# Mutating a nanobody against a DUF882 protein

The starting design is a nanobody whose three binding loops, CDR1 to CDR3, rest against a mostly helical face of its target, a DUF882 domain-containing protein. All structures and binding outcomes here are computed, and none is backed by experiment.

Target: MTKNFKLKEFECKCGCDMPLEVYENIIKLASQLQFLRDYTGRPITINSAYRCPEHNEKVGGSKTSQHLLGKAADITIQSLKPAEVFVLIEDLIDMGHMLQGGLGLYDTFVHYDIRKTKARWNG

Starting nanobody: DVQLVESGGGLVQPGGSLRLSCAASESFDSLRMSAWYRQGPGEQRELVAVILVGGIIKYADSVKGRFTISRDNAKNMVYLLMSNLRPEDTAVYYCNRRNRDPWGQGTQVTVSS

Backbone model:
Amino acid sequence: MTKNFKLKEFECKCGCDMPLEVYENIIKLASQLQFLRDYTGRPITINSAYRCPEHNEKVGGSKTSQHLLGKAADITIQSLKPAEVFVLIEDLIDMGHMLQGGLGLYDTFVHYDIRKTKARWNG
Amino acid sequence: DVQLVESGGGLVQPGGSLRLSCAASESFDSLRMSAWYRQGPGEQRELVAVILVGGIIKYADSVKGRFTISRDNAKNMVYLLMSNLRPEDTAVYYCNRRNRDPWGQGTQVTVSS
Repeated sequence: MTKNFKLKEFECKCGCDMPLEVYENIIKLASQLQFLRDYTGRPITINSAYRCPEHNEKVGGSKTSQHLLGKAADITIQSLKPAEVFVLIEDLIDMGHMLQGGLGLYDTFVHYDIRKTKARWNG
Repeated sequence: DVQLVESGGGLVQPGGSLRLSCAASESFDSLRMSAWYRQGPGEQRELVAVILVGGIIKYADSVKGRFTISRDNAKNMVYLLMSNLRPEDTAVYYCNRRNRDPWGQGTQVTVSS
């Protein structure tokens, strides 16, 4: 996987197998999170990443959720508030250090995805 | 938008030091980045140093150990202390705060014997 991220951290919470296409997306996503980990020097916790269709429905996720494709992770960064994590990633994307995608600010975590098109929201 | 004015450049001999200053027209949000870039003759603008949220500071490999970025929120100033300057450091230096602000005129640093 990467130096600080194991495949297990990205798997669906239900324990189902990860499709090949999802695995390929997770490789790209993990490389972005590894850069963020190296650049900040701060541990990153992945609260949720890939969600299979059944699990996504159970947790009330959108039918078009990037989590279904393995392109998204809900994360926290040690010693940073969610609002600070949001600003940090947005600035790193603007600098060209991280891939453009969706970035959502929630009360206890930040959603980041690699959909390529810019999307910003508050949950 | 915020106006940024670079100053402190000049002609210096190799091995010398300069301190660049970036003055802001209004208080900047300490949660957002403050950065120094440089552009040499015929080259693309490159990142030199950045302060990010949480006090995270990063430098280009070419300047690590020689340059120091700092910020004084009370004075609305960002600084770049440059030591042990080399001819390769010759460039126009620009500050930028959020990578969305317009570029200023910059300040010329010339390192020549």

CDR2 covers a hydrophobic patch around the target's Tyr39 and Leu88, while CDR1 and CDR3 meet its acidic Glu90, Asp91 and Asp94. Numbering is sequential along each chain, with no antibody scheme.

Each trial mutates the reference, the best nanobody so far. Mutated residues always belong to the nanobody, and their contact partners to the target.

## Trial 1: Positions 32 and 100

Problem: Arg32 in CDR1 forms salt bridges with Glu90 and Asp91. Arg100 in CDR3 pairs with Asp94 but lies near the positive Lys118. What comes of mutating arginine 32 to asparagine and arginine 100 to tyrosine?

Solution: Computed binding goes down sharply, leaving no reliable pose. Removing two positive charges from beside an acidic helix is the likely cause.

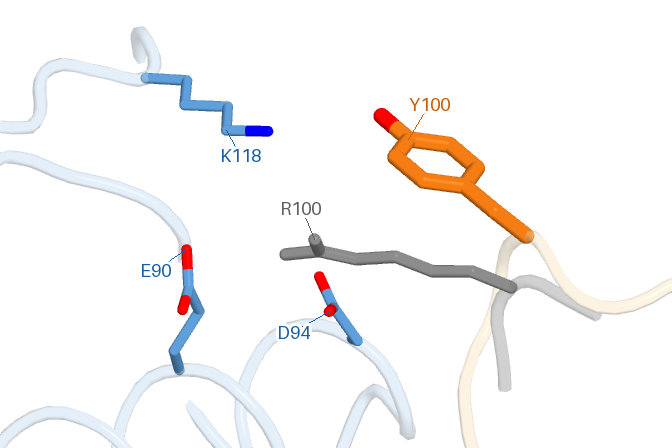
Arginine 100 (gray) to tyrosine (orange), overlaid on the reference pose, with target Glu90, Asp94 and Lys118 in blue. Only one of the repeated predictions is pictured each time, with dashes for its possible hydrogen bonds; some don't hold up in repeat predictions, and the text doesn't count them.

## Trial 2: Positions 52 and 56

Problem: In CDR2, Leu52 rests against Tyr39 and Leu88, and Ile56 against Thr40. How do leucine 52 to tryptophan and isoleucine 56 to leucine fare?

Solution: Computed binding falls steeply, and the nanobody's placement becomes uncertain. Tryptophan's double ring may be too large for the patch.

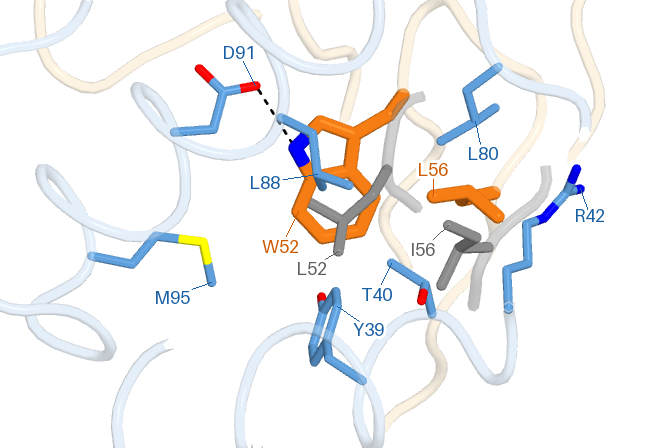
Leucine 52 to tryptophan and isoleucine 56 to leucine, near target Tyr39, Thr40 and Leu88.

## Trial 3: Positions 58 and 99

Problem: Lys58 in CDR2 touches Tyr39 and hydrogen-bonds to its backbone, as Asn99 in CDR3 does with Asp94. What about lysine 58 to glycine and asparagine 99 to aspartate?

Solution: Computed binding goes far down, with no dependable pose. Glycine has no side chain to reach Tyr39, and aspartate probably repels Asp94.

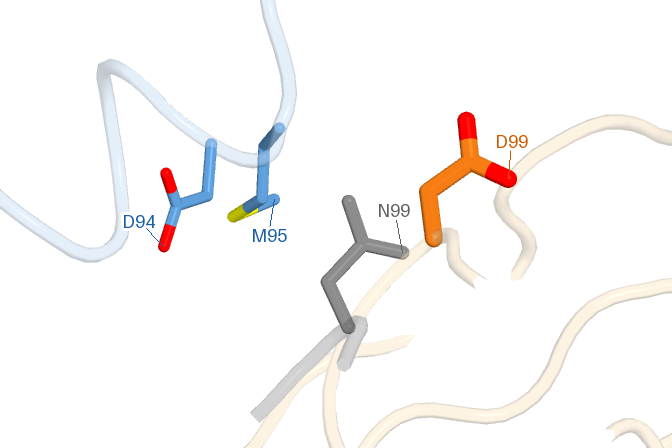
Asparagine 99 to aspartate, overlaid on the reference pose beside target Asp94 and Met95.

## Trial 4: Positions 52 and 54

Problem: Leu52 covers Tyr39 and Leu88, while the backbone of Gly54 hydrogen-bonds to Arg42. What follows from leucine 52 to glutamine and glycine 54 to arginine?

Solution: The drop in computed binding is large, and the pose is unresolved. Polar glutamine plausibly suits the hydrophobic patch poorly, though neither mutation is tested alone.

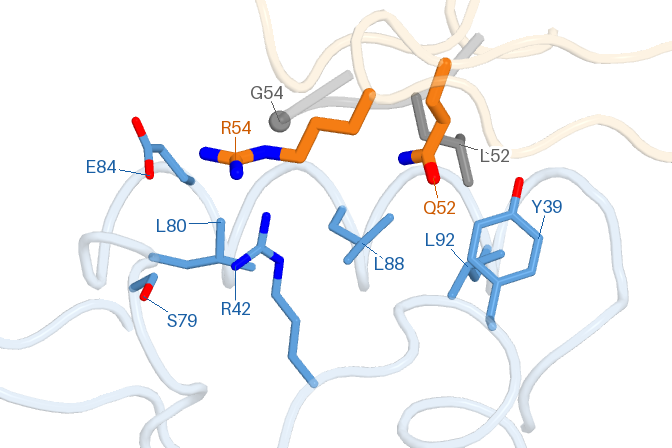
Leucine 52 to glutamine and glycine 54 to arginine, near target Tyr39, Arg42, Glu84 and Leu88.

## Trial 5: Positions 33 and 53

Problem: Met33 in CDR1 lies against Asp91 and Met95, its backbone bonding to Asp91. Val53 touches Glu84 and Leu88. What do methionine 33 to isoleucine and valine 53 to histidine do?

Solution: They send computed binding far down, and no clear pose emerges. Branched isoleucine or the larger, more polar histidine may fit badly against the helix.

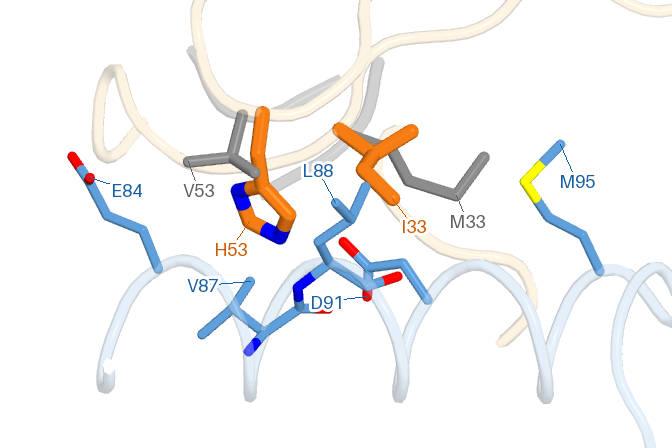
Methionine 33 to isoleucine and valine 53 to histidine, overlaid on the reference pose near target Glu84, Leu88 and Asp91.

## Trial 6: Positions 50 and 99

Problem: Val50 in CDR2 only grazes Tyr39 and Met95, and Asn99 bonds to Asp94's backbone. What happens with valine 50 to leucine and asparagine 99 to aspartate?

Solution: Computed binding goes down. The nanobody's Leu50 and Arg98 now meet Met95, but Asp99 holds no stable contact and Arg32 leaves Val87. Repulsion from Asp94 may outweigh the added packing.

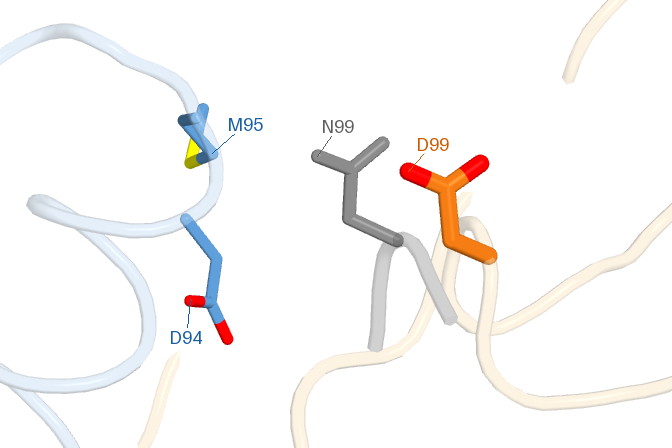
Asparagine 99 to aspartate, beside target Asp94 and Met95.

## Trial 7: Positions 50 and 98

Problem: Val50 skims Tyr39 and Met95, and Arg98 in CDR3 just brushes Asp94. How about valine 50 to tyrosine and arginine 98 to methionine?

Solution: Computed binding plunges, without a trustworthy pose. Such light contacts explain little, though tyrosine's bulk or the lost charge could matter.

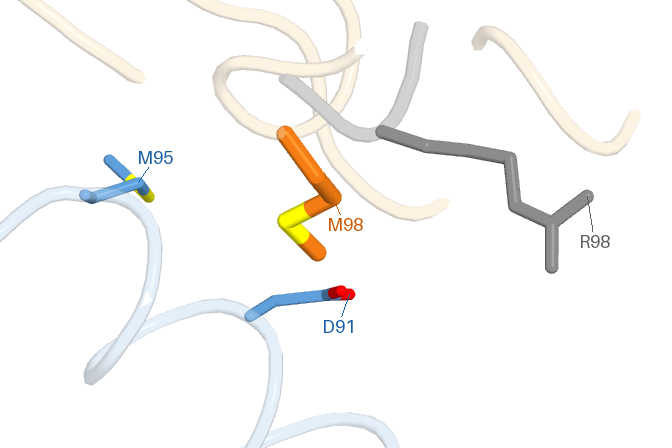
Arginine 98 to methionine, near target Asp91 and Met95.

## Trial 8: Positions 54 and 98

Problem: Gly54 bonds to Arg42, and Arg98 sits at the edge of Asp94. Where do glycine 54 to glutamate and arginine 98 to histidine lead?

Solution: Computed binding goes down heavily, and the pose is in doubt. Both mutations make the nanobody more negative, which this acidic face probably disfavors.

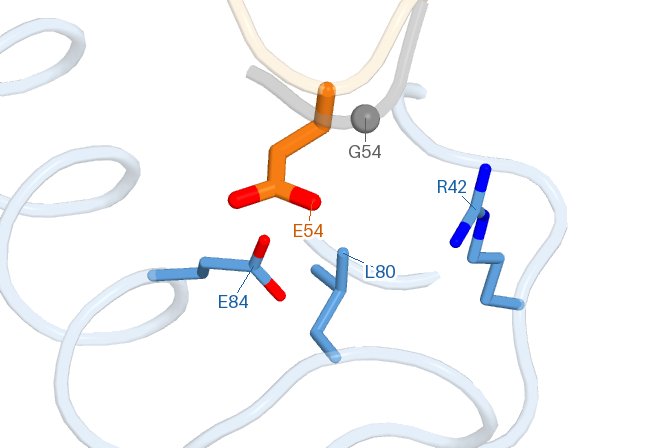
Glycine 54 to glutamate, overlaid on the reference pose near target Arg42, Leu80 and Glu84.

## Trial 9: Positions 53 and 58

Problem: Val53 contacts Glu84 and Leu88, and Lys58 holds Tyr39. What is the effect of valine 53 to histidine and lysine 58 to arginine?

Solution: A steep fall in computed binding follows, with no settled pose. Arginine keeps the charge and histidine also appears in trial 5, so crowding at 53 is a reasonable suspect.

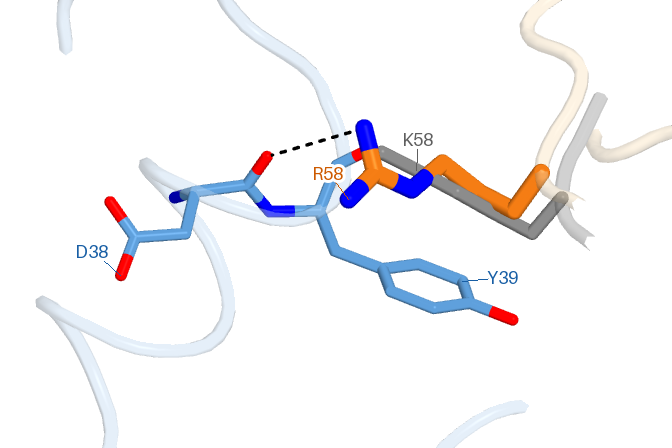
Lysine 58 to arginine, beside target Asp38 and Tyr39.

## Trial 10: Positions 31 and 33

Problem: Leu31 in CDR1 lightly touches Glu84, Val87 and Asp91, while Met33 lies on Asp91 and Met95. What of leucine 31 to phenylalanine and methionine 33 to histidine?

Solution: Computed binding goes far down, and the nanobody cannot be placed reliably. Two rigid rings may follow the helix less easily than flexible chains.

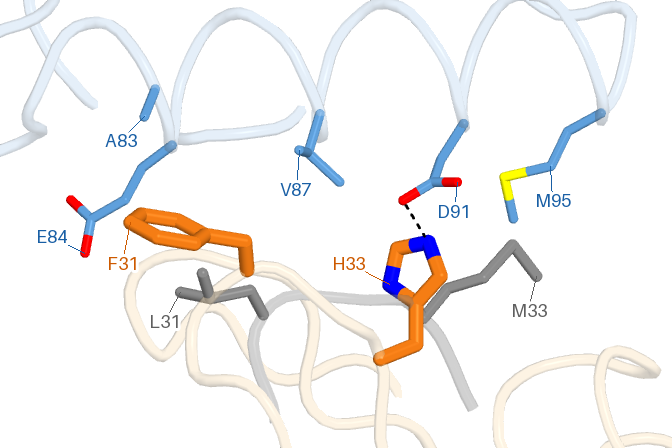
Leucine 31 to phenylalanine and methionine 33 to histidine, near target Val87, Asp91 and Met95.

## Trial 11: Positions 33 and 52

Problem: Met33 meets Asp91 and Met95, and Leu52 meets Tyr39 and Leu88. How do methionine 33 to arginine and leucine 52 to phenylalanine fare?

Solution: Computed binding goes up, and both mutations enter the reference. Arg33 keeps methionine's contacts and adds salt bridges to Asp91 and Asp94. Phe52 keeps leucine's and also reaches Asp91, Leu92 and Met95. Matched charge and a better-filled patch may both help, apparently outweighing the loss of the nanobody's Arg100 bridge to Asp94 and Arg32 contact with Val87.

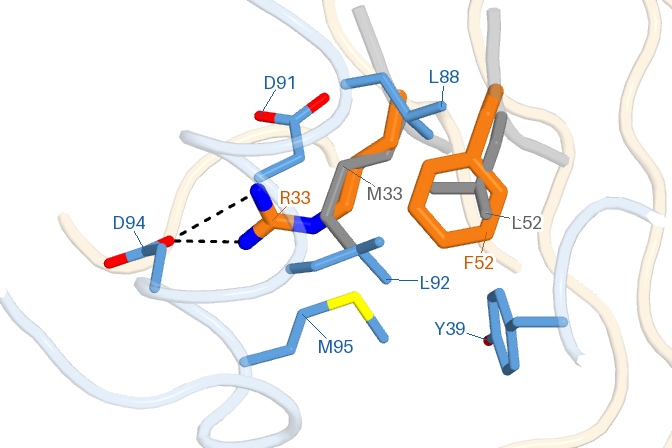
Methionine 33 to arginine and leucine 52 to phenylalanine, near target Tyr39, Asp91, Leu92 and Asp94.

## Trial 12: Positions 52 and 53

Problem: Phe52 spans the patch from Tyr39 to Met95, and Val53 rests on Glu84 and Leu88. What happens with phenylalanine 52 to isoleucine and valine 53 to leucine?

Solution: Computed binding drops sharply, leaving no convincing pose. Both replacements are hydrophobic, which suggests that shape matters here too.

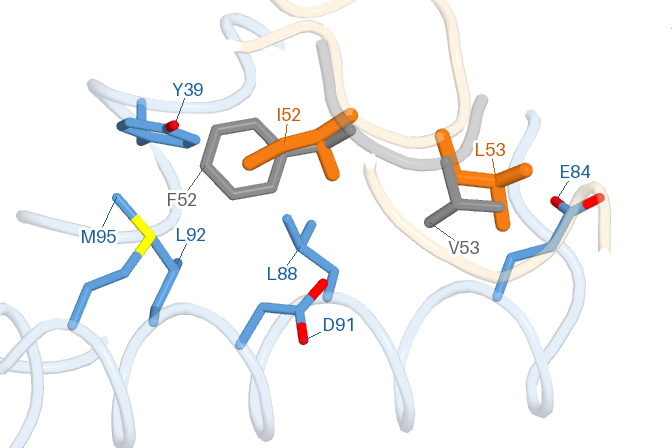
Phenylalanine 52 to isoleucine and valine 53 to leucine, near target Tyr39, Glu84 and Leu88.

## Trial 13: Positions 33 and 99

Problem: Arg33 bridges Asp91 and Asp94, and Asn99 bonds to Asp94's backbone. What comes of arginine 33 to histidine and asparagine 99 to arginine?

Solution: The pair takes computed binding far down and leaves the pose uncertain. Shorter, mostly neutral histidine probably cannot keep the bridges, and arginine may not fit at 99.

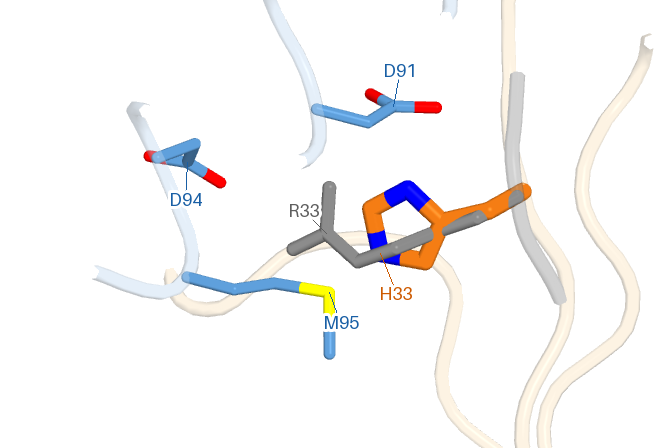
Arginine 33 to histidine, overlaid on the reference pose near target Asp91, Asp94 and Met95.

## Trial 14: Positions 31 and 99

Problem: In the reference, Leu31 leans on Val87 and Asn99 bonds to Asp94's backbone. What about leucine 31 to methionine and asparagine 99 to serine?

Solution: Computed binding rises, making this the reference. Met31 touches Ala83, Glu84 and Val87, Ser99 hydrogen-bonds to Asp94 through both backbone and side chain, and the nanobody's Arg33 now also presses against Asp94. Flexible methionine may follow the helix better, and small serine may let CDR3 settle closer.

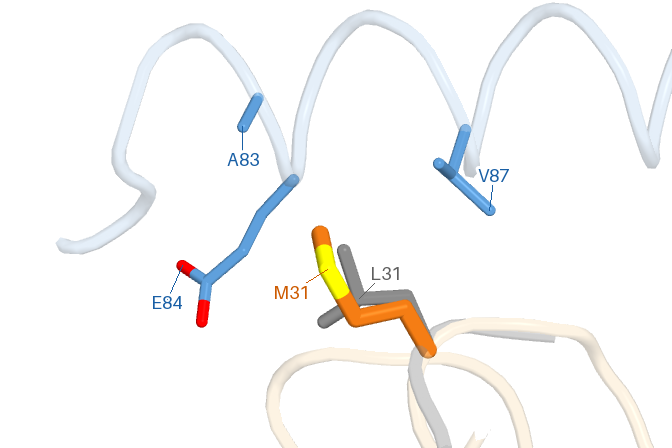
Leucine 31 to methionine, beside target Ala83, Glu84 and Val87.

## Trial 15: Positions 54 and 55

Problem: Gly54 bonds to Arg42, while its CDR2 neighbor Gly55 has no lasting contact. What do glycine 54 to arginine and glycine 55 to aspartate do?

Solution: Computed binding goes up, and the reference takes both. Arg54 trades the Arg42 bond for a salt bridge with Glu84, a hydrogen bond to Ser79's backbone and packing against Leu80 and Glu84. Asp55 finds no stable partner, so contacts leave its role unexplained.

Elsewhere, the nanobody's Leu47 and Val50 settle on Met95 and Arg32 regains Val87, while Val53 leaves Leu88 and Ile56 leaves Thr40. Trial 4 also contains Arg54, so its fall may reflect Gln52 or the different surrounding sequence.

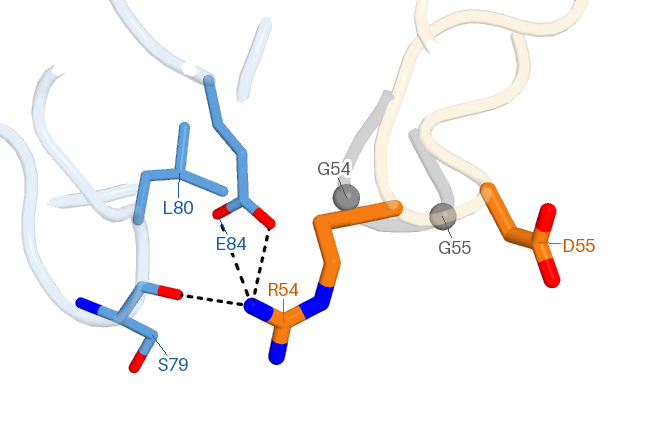
Glycine 54 to arginine and glycine 55 to aspartate, near target Ser79, Leu80 and Glu84.

## Trial 16: Positions 33 and 99

Problem: Arg33 pairs with Asp91 and Asp94, and Ser99 bonds to Asp94. Where do arginine 33 to glutamine and serine 99 to glutamate lead?

Solution: Computed binding goes down steeply, with no dependable pose. Glutamine cannot form salt bridges, and glutamate likely repels Asp94.

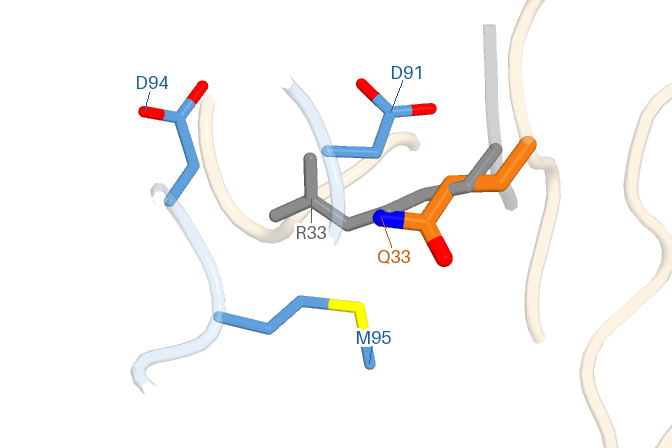
Arginine 33 to glutamine, near target Asp91, Asp94 and Met95.

## What this target wants

The best design comes from trial 15 and carries Met31, Arg33, Phe52, Arg54, Asp55 and Ser99. Its computed binding is far above the starting design's.

Final nanobody: DVQLVESGGGLVQPGGSLRLSCAASESFDSMRRSAWYRQGPGEQRELVAVIFVRDIIKYADSVKGRFTISRDNAKNMVYLLMSNLRPEDTAVYYCNRRSRDPWGQGTQVTVSS

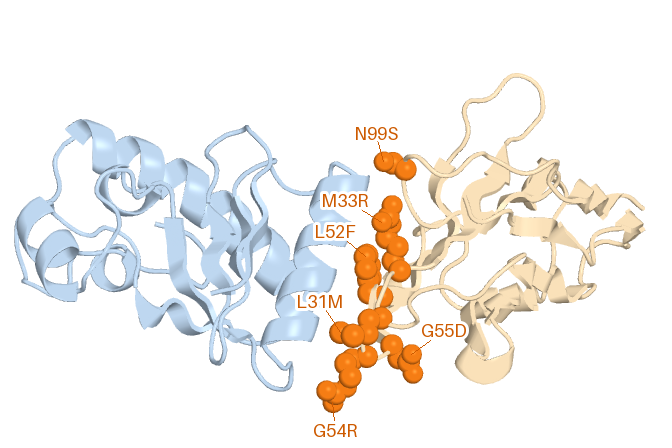
The final complex, with the target pale blue, the nanobody pale orange and the mutated side chains as orange spheres.

Because mutations come in pairs, individual preferences are inferences. The predictions favor arginines at nanobody positions 32, 33 and 54, facing the target's acidic Glu84, Glu90, Asp91 and Asp94. For packing, they favor phenylalanine at 52 on the patch around target Tyr39, Leu88 and Met95, with compact valine at 53 and flexible methionine at 31. Serine at 99 and lysine at 58 supply hydrogen bonds to target Asp94 and Tyr39.

The predictions argue against acidic residues at 54 or 99, removing the positive charge at 32 or 33, and larger side chains at 53. At 52, they disfavor polar glutamine, oversized tryptophan and isoleucine, which branches close to the backbone.